# Shaping a Minibinder for an ArsR-Family Regulator

A single lysine stood out on our target site, a long, positively charged side chain on a helical surface rich in leucine and alanine. It belonged to an ArsR-family DNA-binding transcriptional regulator from Rhodospirillaceae.

The target sequence: MNVNVDRLHEHTARAAALLKALGNDRRLLILCSLVDGEKTVGELETKVGLGQSALSQHLARLRRDGLVATRRAAQHIHYRLASTDVLAVIETLAALYCPGGAGPDGLMRGGPPEAPGETAPKGGG

The 66-residue starting minibinder: MSREMKKKILREALRMMAERVRSKYGKDEAIRFLEALRERLEEDDDEDVDDILDVLEEVLEELRNQ

The predicted pose of the binder on its target:
């Protein structure tokens, strides 16, 4: 019944952090870029279009918030999404906003992919 | 990215989170999850939180009215 109050608090803390990251354009792009696998800082620089200093600040925030995790492999640090909860949310969002894949090319290349639509106040119909 | 697009993304994310809890533990637990999430967000003095809280209230209302 009350199986794990501490885990509920950890889950809401991570959910809050994820929502804040989704509201930040650059952190959203970083998370999207990690949907298909781990990446080094260099790979993320290329995909996100950020310089090393700005990228490091975002990655530090994401790691502190428990949204990404690191793994050392030889001479490089690899970043990955920290949990399946994060992956599930980002994967679905990437499919909606970046159908060609998660990354700057997908999001930026997409521009207005179709007419903006007439969902405006005319009531359309 | 426009504010309207950010809110759309946040809304979809919140609906997914709530639905995951609802499917596994039921409606009351999903409501409690969103309420706990709101409390957590209010503790952070991050200016981006206002849009998240607006959307969270929308999702909470939707869930409560089912």
């Amino acid at each position: 019944m009350n199986v794990n109050v501490d885990r509920l608090h950890e889950h809401t803390a991570r959910a809050a952090a994820l929502l804040k990251a989704l509201g930040n354009d650059r952190r959203l792009l970083i998370l999207c870029s990690l949907v298909d696998g781990e990446k080094t800082v260099g790979e993320l620089e290329t995909k996100v279009g950020l310089g090393q200093s700005a990228l490091s600040q975002h990655l530090a925030r994401l790691r502190r918030d428990g949204l990404v995790a690191t793994r050392r492999a030889a001479q490089h640090i690899h970043y990955r999404l920290a949990s399946t909860d994060v992956l599930a949310v980002i994967e679905t969002l990437a499919a909606l906003y970046c159908p060609g894949g998660a990354g700057p090319d997908g999001l930026m290349r997409g521009g207005p992919p179709e007419a903006p639509g007439e969902t405006a106040p005319k009531g359309g119909g | 990215m426009s504010r309207e697009m950010k809110k759309k993304i946040l809304r979809e994310a919140l609906r997914m989170m709530a639905e995951r809890v609802r499917s596994k533990y039921g409606k009351d637990e999903a409501i409690r999850f969103l309420e706990a999430l709101r409390e957590r967000l209010e503790e952070d003095d991050d200016e981006d939180v206002d849009d998240i809280l607006d959307v969270l209230e929308e999702v909470l209302e939707e869930l409560r009215n089912q």

Every structure here was predicted, and the effect of each change was judged by computation rather than measured.

That lysine was Lys20. At the start, the binder's first helix ran past target Leu19, Val89, Leu93 and Tyr97, its second lay along target Thr12, Ala15 and Ala16, and its third reached target Leu19 and Lys20. Each design was made from the best one so far, which we'll call the parent.

## 1. F33H and V49E

With F33H and V49E, the design ranked lower than its parent. In helix 2, binder Phe33 had rested against target Thr12 and Ala15, which the smaller, more polar histidine only grazed. In helix 3, Glu49 gained a salt bridge to target Lys20. Lost packing may have outweighed the new charge pair, though neither change was tested alone.

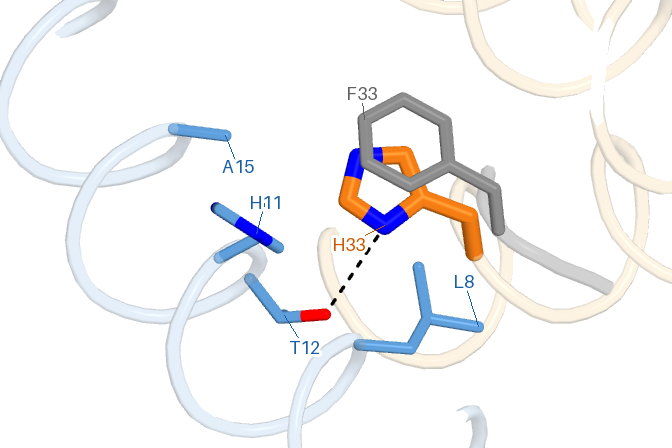
F33H beside target Leu8, His11, Thr12 and Ala15, with the old side chain gray, the new one orange and target residues blue. Each close-up shows one of several predicted models, with close polar atoms joined by dashes; the discussion ignores those that don't recur across predictions.

## 2. L41Q and I52V

L41Q with I52V was expected to give a much weaker binder. At binder position 41 in helix 2, a nonpolar contact with target Ala16 became a hydrogen bond to its backbone. In helix 3, the shorter Val52 kept target Leu19 but lost Lys20. Burying a polar amide may have cost more than its hydrogen bond repaid.

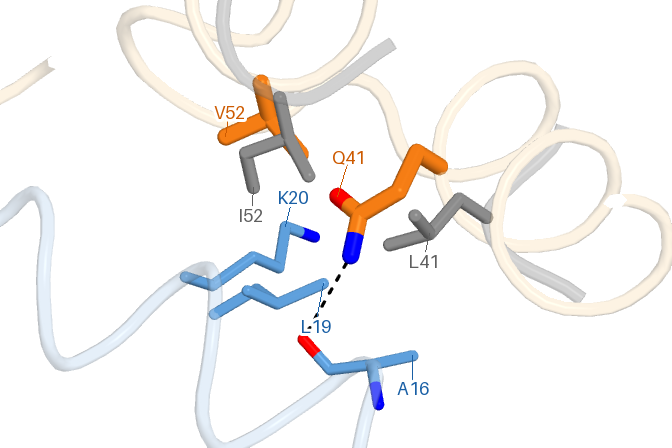
L41Q and I52V with target Ala16, Leu19 and Lys20.

## 3. L37V and I52A

The design carrying L37V and I52A ranked about level with the parent, which stayed in place. In helix 2, binder Val37 kept target Ala16 and gained Thr12 but gave up Ala15 and Leu19, while binder Ala52 made no lasting contact. That such trimming was tolerated hinted that glutamine had been the larger problem in design 2.

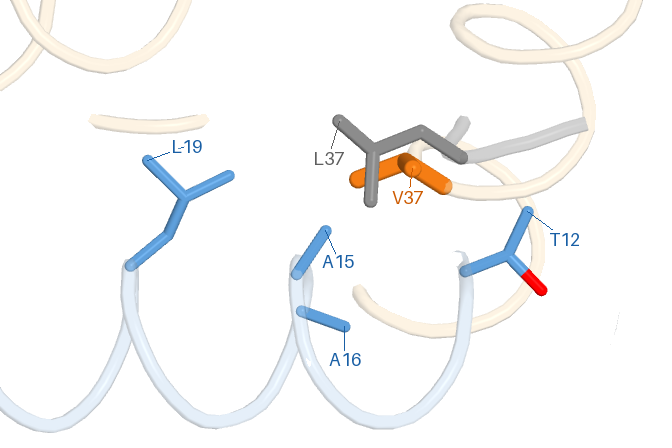
L37V among target Thr12, Ala15, Ala16 and Leu19.

## 4. K8R and L10Y

K8R and L10Y, both in helix 1, made the design more likely to bind, by the model. Binder Leu10 had met only target Leu19, whereas tyrosine also covered Leu22 and Gly23. Glycine has no side chain, so it plausibly left room for a broad ring. Binder Arg8 settled against target Tyr97, which lysine had merely brushed, although binder Lys6 lost its salt bridge to target Asp25. Either change could have supplied the gain, and both passed into the new parent.

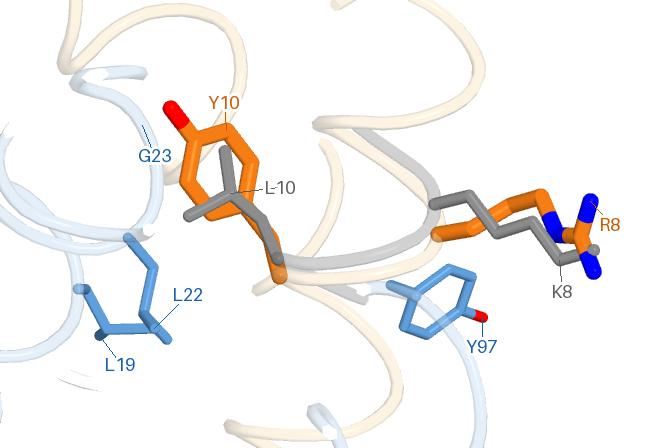
L10Y and K8R with target Leu19, Leu22, Gly23 and Tyr97.

## 5. Y10F and L37K

Next came Y10F and L37K, and the design ranked far lower. The model could not place this binder reliably, so we had no new contacts to read. Phenylalanine removed only a hydroxyl, but lysine put a charge where binder Leu37 had lain against target Ala15, Ala16 and Leu19. That made lysine the likelier cause.

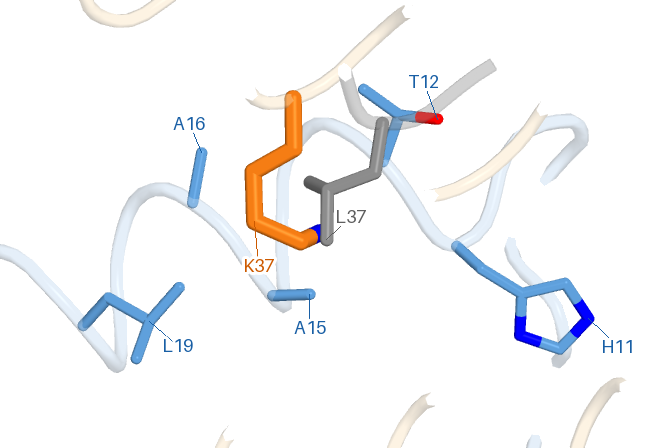
L37K with target His11, Thr12, Ala15, Ala16 and Leu19.

## 6. E19A and A36V

E19A and A36V left the ranking essentially unchanged and were not kept. Binder position 19, in helix 1, had no steady partner before or after. In helix 2, Ala36 had skimmed target Thr12; valine engaged both Thr12 and Leu8, and binder Arg32 also reached that leucine. In this pairing, added contact brought no clear advantage.

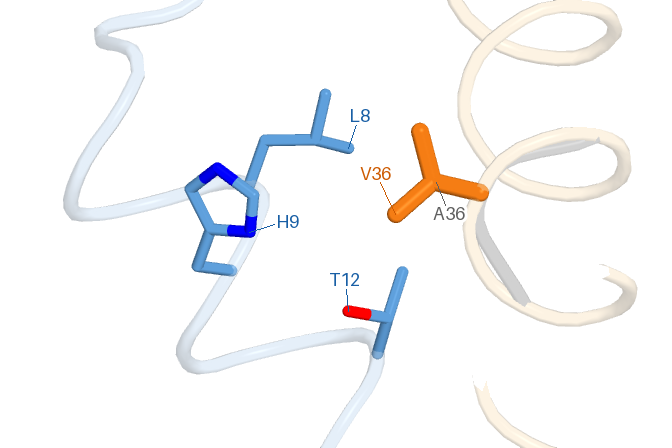
A36V near target Leu8, His9 and Thr12, with the old binder laid onto the new pose.

## 7. R8V and L14F

A weaker binder was expected from R8V and L14F, both in helix 1. Binder Val8 lost the contact arginine had made with target Tyr97, while binder Phe14 met target Leu19 just as leucine had. Shorter reach at one position, or extra bulk with no new partner at the other, could have explained the drop.

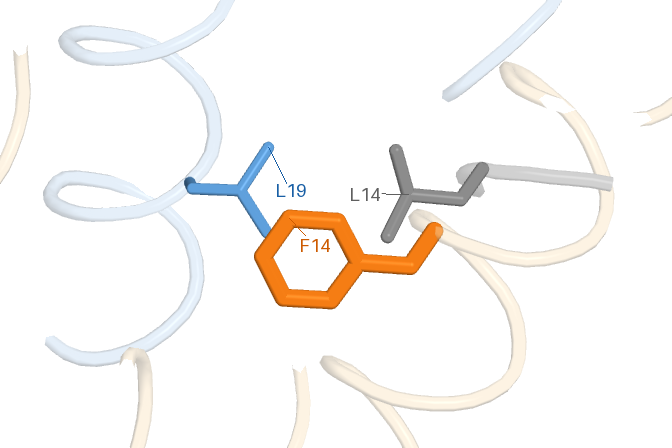
L14F next to target Leu19.

## 8. I9L and R20H

By the model, I9L with R20H was less likely to bind. In helix 1, binder Leu9 kept isoleucine's partners, target Leu22, Leu93 and Tyr97. Farther along, binder Arg20 had formed a salt bridge with target Asp85, which the shorter, mostly uncharged histidine scarcely reached. The lost bridge was a plausible cause, though leucine's different branching may have mattered too.

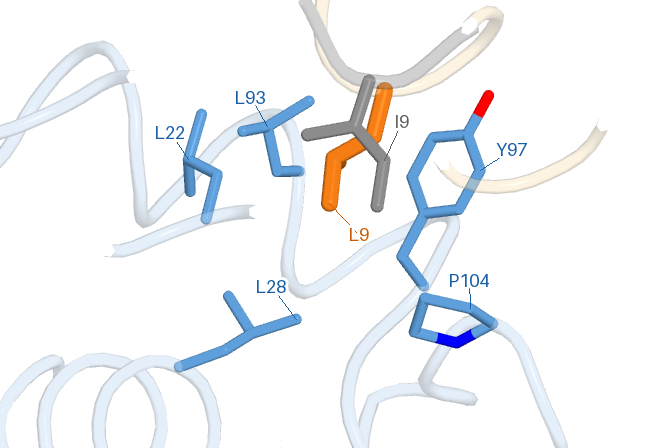
I9L among target Leu22, Leu28, Leu93, Tyr97 and Pro104.

## 9. R40M and D44L

R40M and D44L produced a design that ranked alongside the parent without replacing it. In helix 2, binder Met40 touched target Thr12 and Ala13, where arginine had touched Ala13 and Ala16. In the following loop, Leu44 stayed against target Lys20 but could not keep aspartate's salt bridge. Perhaps that bridge was worth little, or nonpolar contact made up for it.

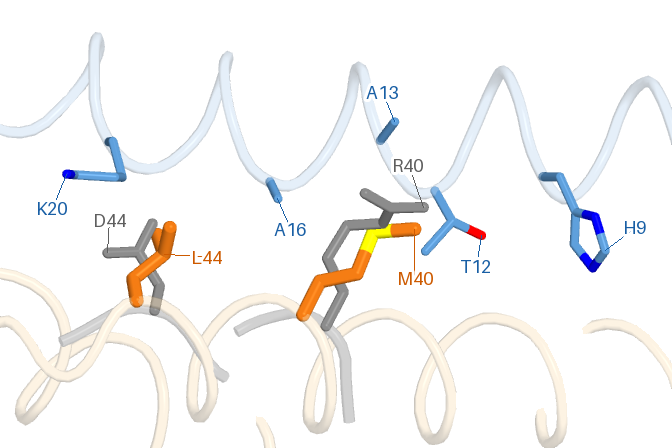
R40M and D44L with target His9, Thr12, Ala13, Ala16 and Lys20.

## 10. M16V and A36V

With M16V and A36V, the design ranked higher and became the parent. In helix 1, binder Val16 kept methionine's contacts with target Val89 and Thr92 and added Ala88. Nearby, binder Met17 gained target Val89 and binder Arg20 gained target Ala88, as though the compact valine let the helix sit closer. Binder Val36 again met target Leu8 and Thr12. Since A36V had brought no gain in design 6, M16V seemed the likelier contributor, although E19A clouded that comparison.

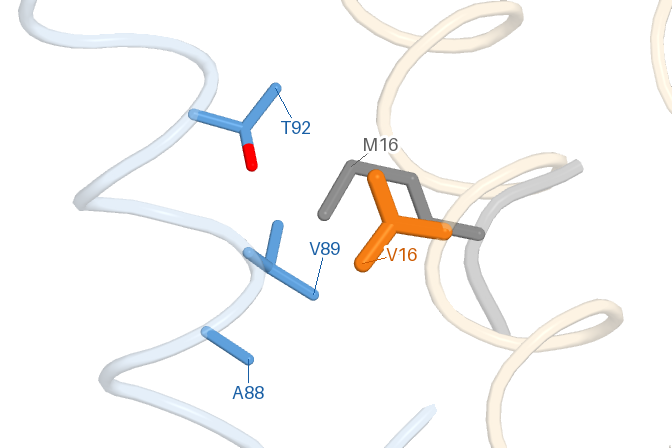
M16V facing target Ala88, Val89 and Thr92.

## 11. R32F and L41M

R32F and L41M, both in helix 2, left the design about as likely to bind, by the model, and the parent stood. Binder Phe32 kept target Leu8 and also reached the target's Met1. Binder Met41 preserved the contact with target Ala16, while binder Val49 slipped off target Lys20. Methionine, being nonpolar, appeared a reasonable substitute for leucine.

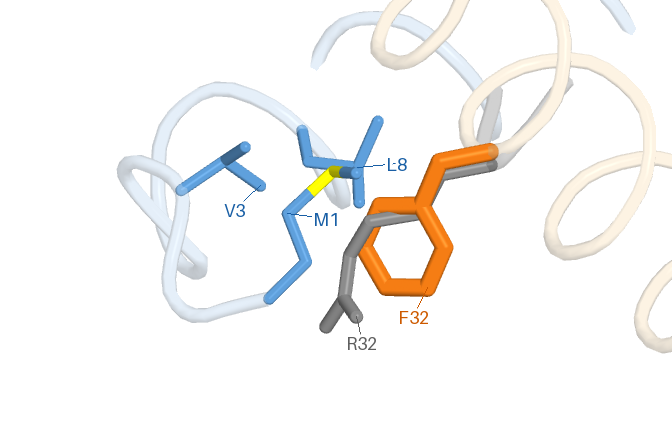
R32F with target Met1, Val3 and Leu8.

## 12. I9Q and L37K

The model judged I9Q with L37K far less likely to bind. It found no trustworthy arrangement for the complex. In the parent, binder Ile9 had nestled among target Leu22, Leu93 and Tyr97, and binder Leu37 against target Thr12, Ala15, Ala16 and Leu19. Both changes put polar groups on largely nonpolar patches. L37K had now accompanied two steep falls, which deepened the suspicion without clearing glutamine.

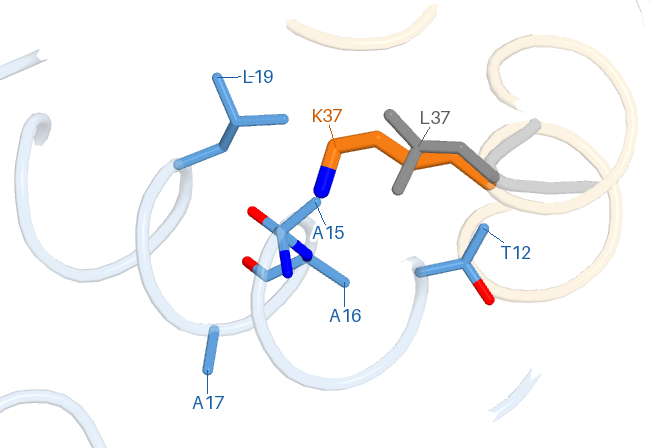
L37K near target Thr12, Ala15, Ala16, Ala17 and Leu19, with the variant laid onto the earlier design's pose.

## 13. A13R and F33W

A13R and F33W ranked far below the parent. The binder's Ala13, in helix 1, had sat just within reach of target Leu19, Leu22 and Val89. Arginine pressed against Val89, and binder Val16 lost target Ala88 and Val89. Binder Trp33 kept target Leu8, Thr12 and Ala15 but lost His11. Polar contacts appeared elsewhere, yet either enlarged side chain may have wedged the helices apart.

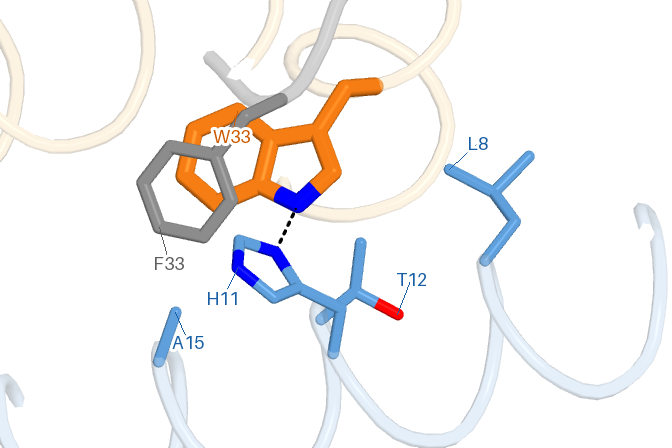
F33W beside target Leu8, His11, Thr12 and Ala15.

## 14. E12T and E58D

E12T and E58D made no appreciable difference to predicted binding and were left behind. In helix 1, binder Thr12 held on to target Leu93 but lost glutamate's contact with Thr92. Binder position 58, in helix 3, stayed clear of the target with either acid. The longer reach of Glu12 seemed dispensable.

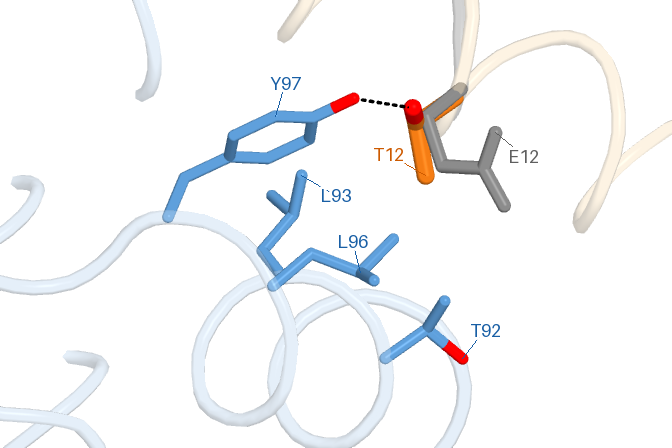
E12T with target Thr92, Leu93, Leu96 and Tyr97.

## 15. E12I and A13V

The design with E12I and A13V was expected to be a weaker binder. Binder Ile12 kept target Leu93 and traded Thr92 for Leu96, while binder Val13 made fuller contact than alanine, meeting target Leu19, Leu22, Val89 and Leu93. However, binder Val16 lost target Ala88, and binder Met17 lost target Leu19. As in design 13, bulk at position 13 may have displaced its neighbors.

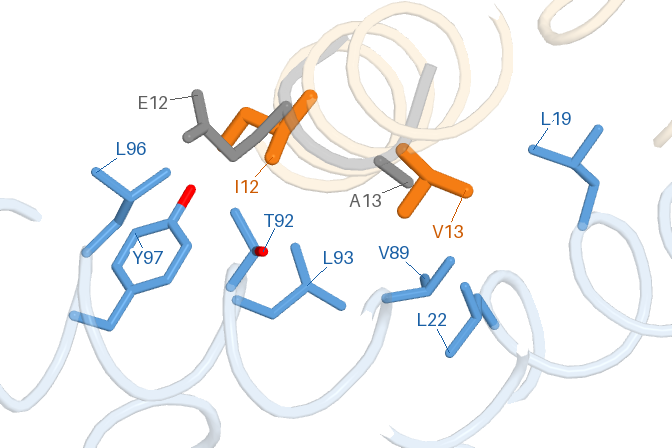
A13V and E12I with target Leu19, Leu22, Val89, Thr92, Leu93, Leu96 and Tyr97.

## 16. M17I and R32M

After M17I and R32M, the ranking held roughly steady, and so the parent remained. Binder Ile17 kept target Val89 but surrendered Ala15, Leu18 and Leu19, while binder Met32 touched target Leu8 as arginine had. The contacts did not explain why that loss was tolerated.

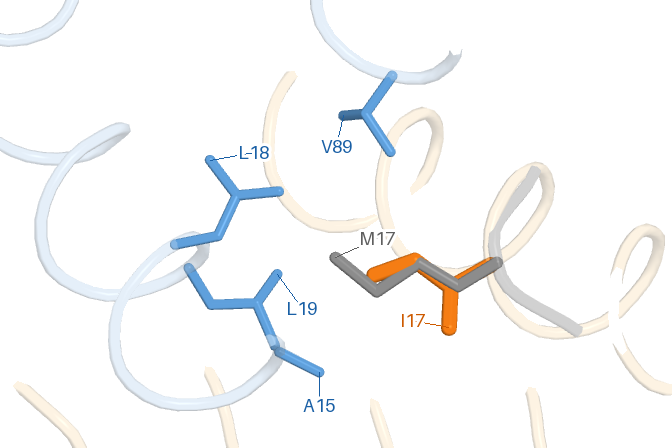
M17I with target Ala15, Leu18, Leu19 and Val89.

## 17. E12R and R20K

E12R with R20K was expected to bind about as well as the parent and was not adopted. Despite the reversed charge, binder Arg12 still lay against target Thr92 and Leu93. The binder's new Lys20 preserved both the contact with target Ala88 and the salt bridge to Asp85, suggesting that either long, positive side chain could serve.

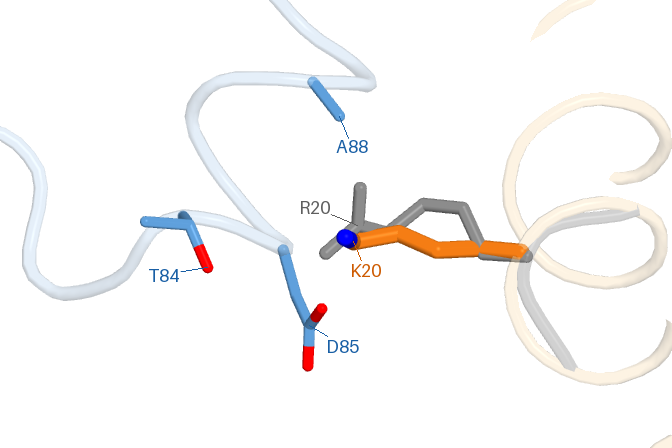
R20K beside target Thr84, Asp85 and Ala88.

## What this target wanted

The best overall was design 10, which carried K8R, L10Y, M16V and A36V. It ranked higher than the start, and its interface was predicted with confidence.

Its sequence: MSREMKKRIYREALRVMAERVRSKYGKDEAIRFLEVLRERLEEDDDEDVDDILDVLEEVLEELRNQ

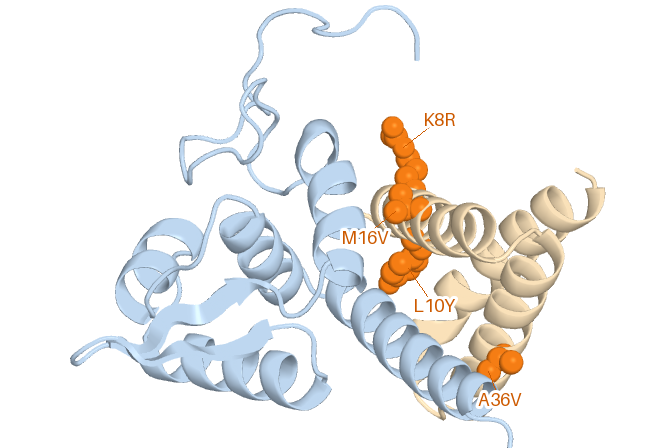
The whole final complex, with the target pale blue, the binder pale orange and side chains that differ from the start as orange spheres.

So what should we take away? Changes came in pairs, so lessons about single positions remained inferences. The predictions favored a largely nonpolar binder face: Ile9 against target Leu22, Leu93 and Tyr97, Tyr10 over target Leu19 and Gly23, and Phe33 and an aliphatic residue at 37 along the target's alanine-rich helix. They also favored a compact valine at binder position 16, leucine at 14, a nonpolar residue at 41, and arginine or lysine at 20 facing target Asp85. Binder Arg8 accompanied a gain, though its contact with target Tyr97 did not persist in the final model.

Binder positions 12, 17, 32, 40, 44 and 52 each accepted some substitution. What the predictions argued against was polarity at 9, 37 or 41, histidine at 20, histidine or tryptophan at 33, and enlarging the alanine at 13, where a small side chain seemed to let its neighbors reach the target.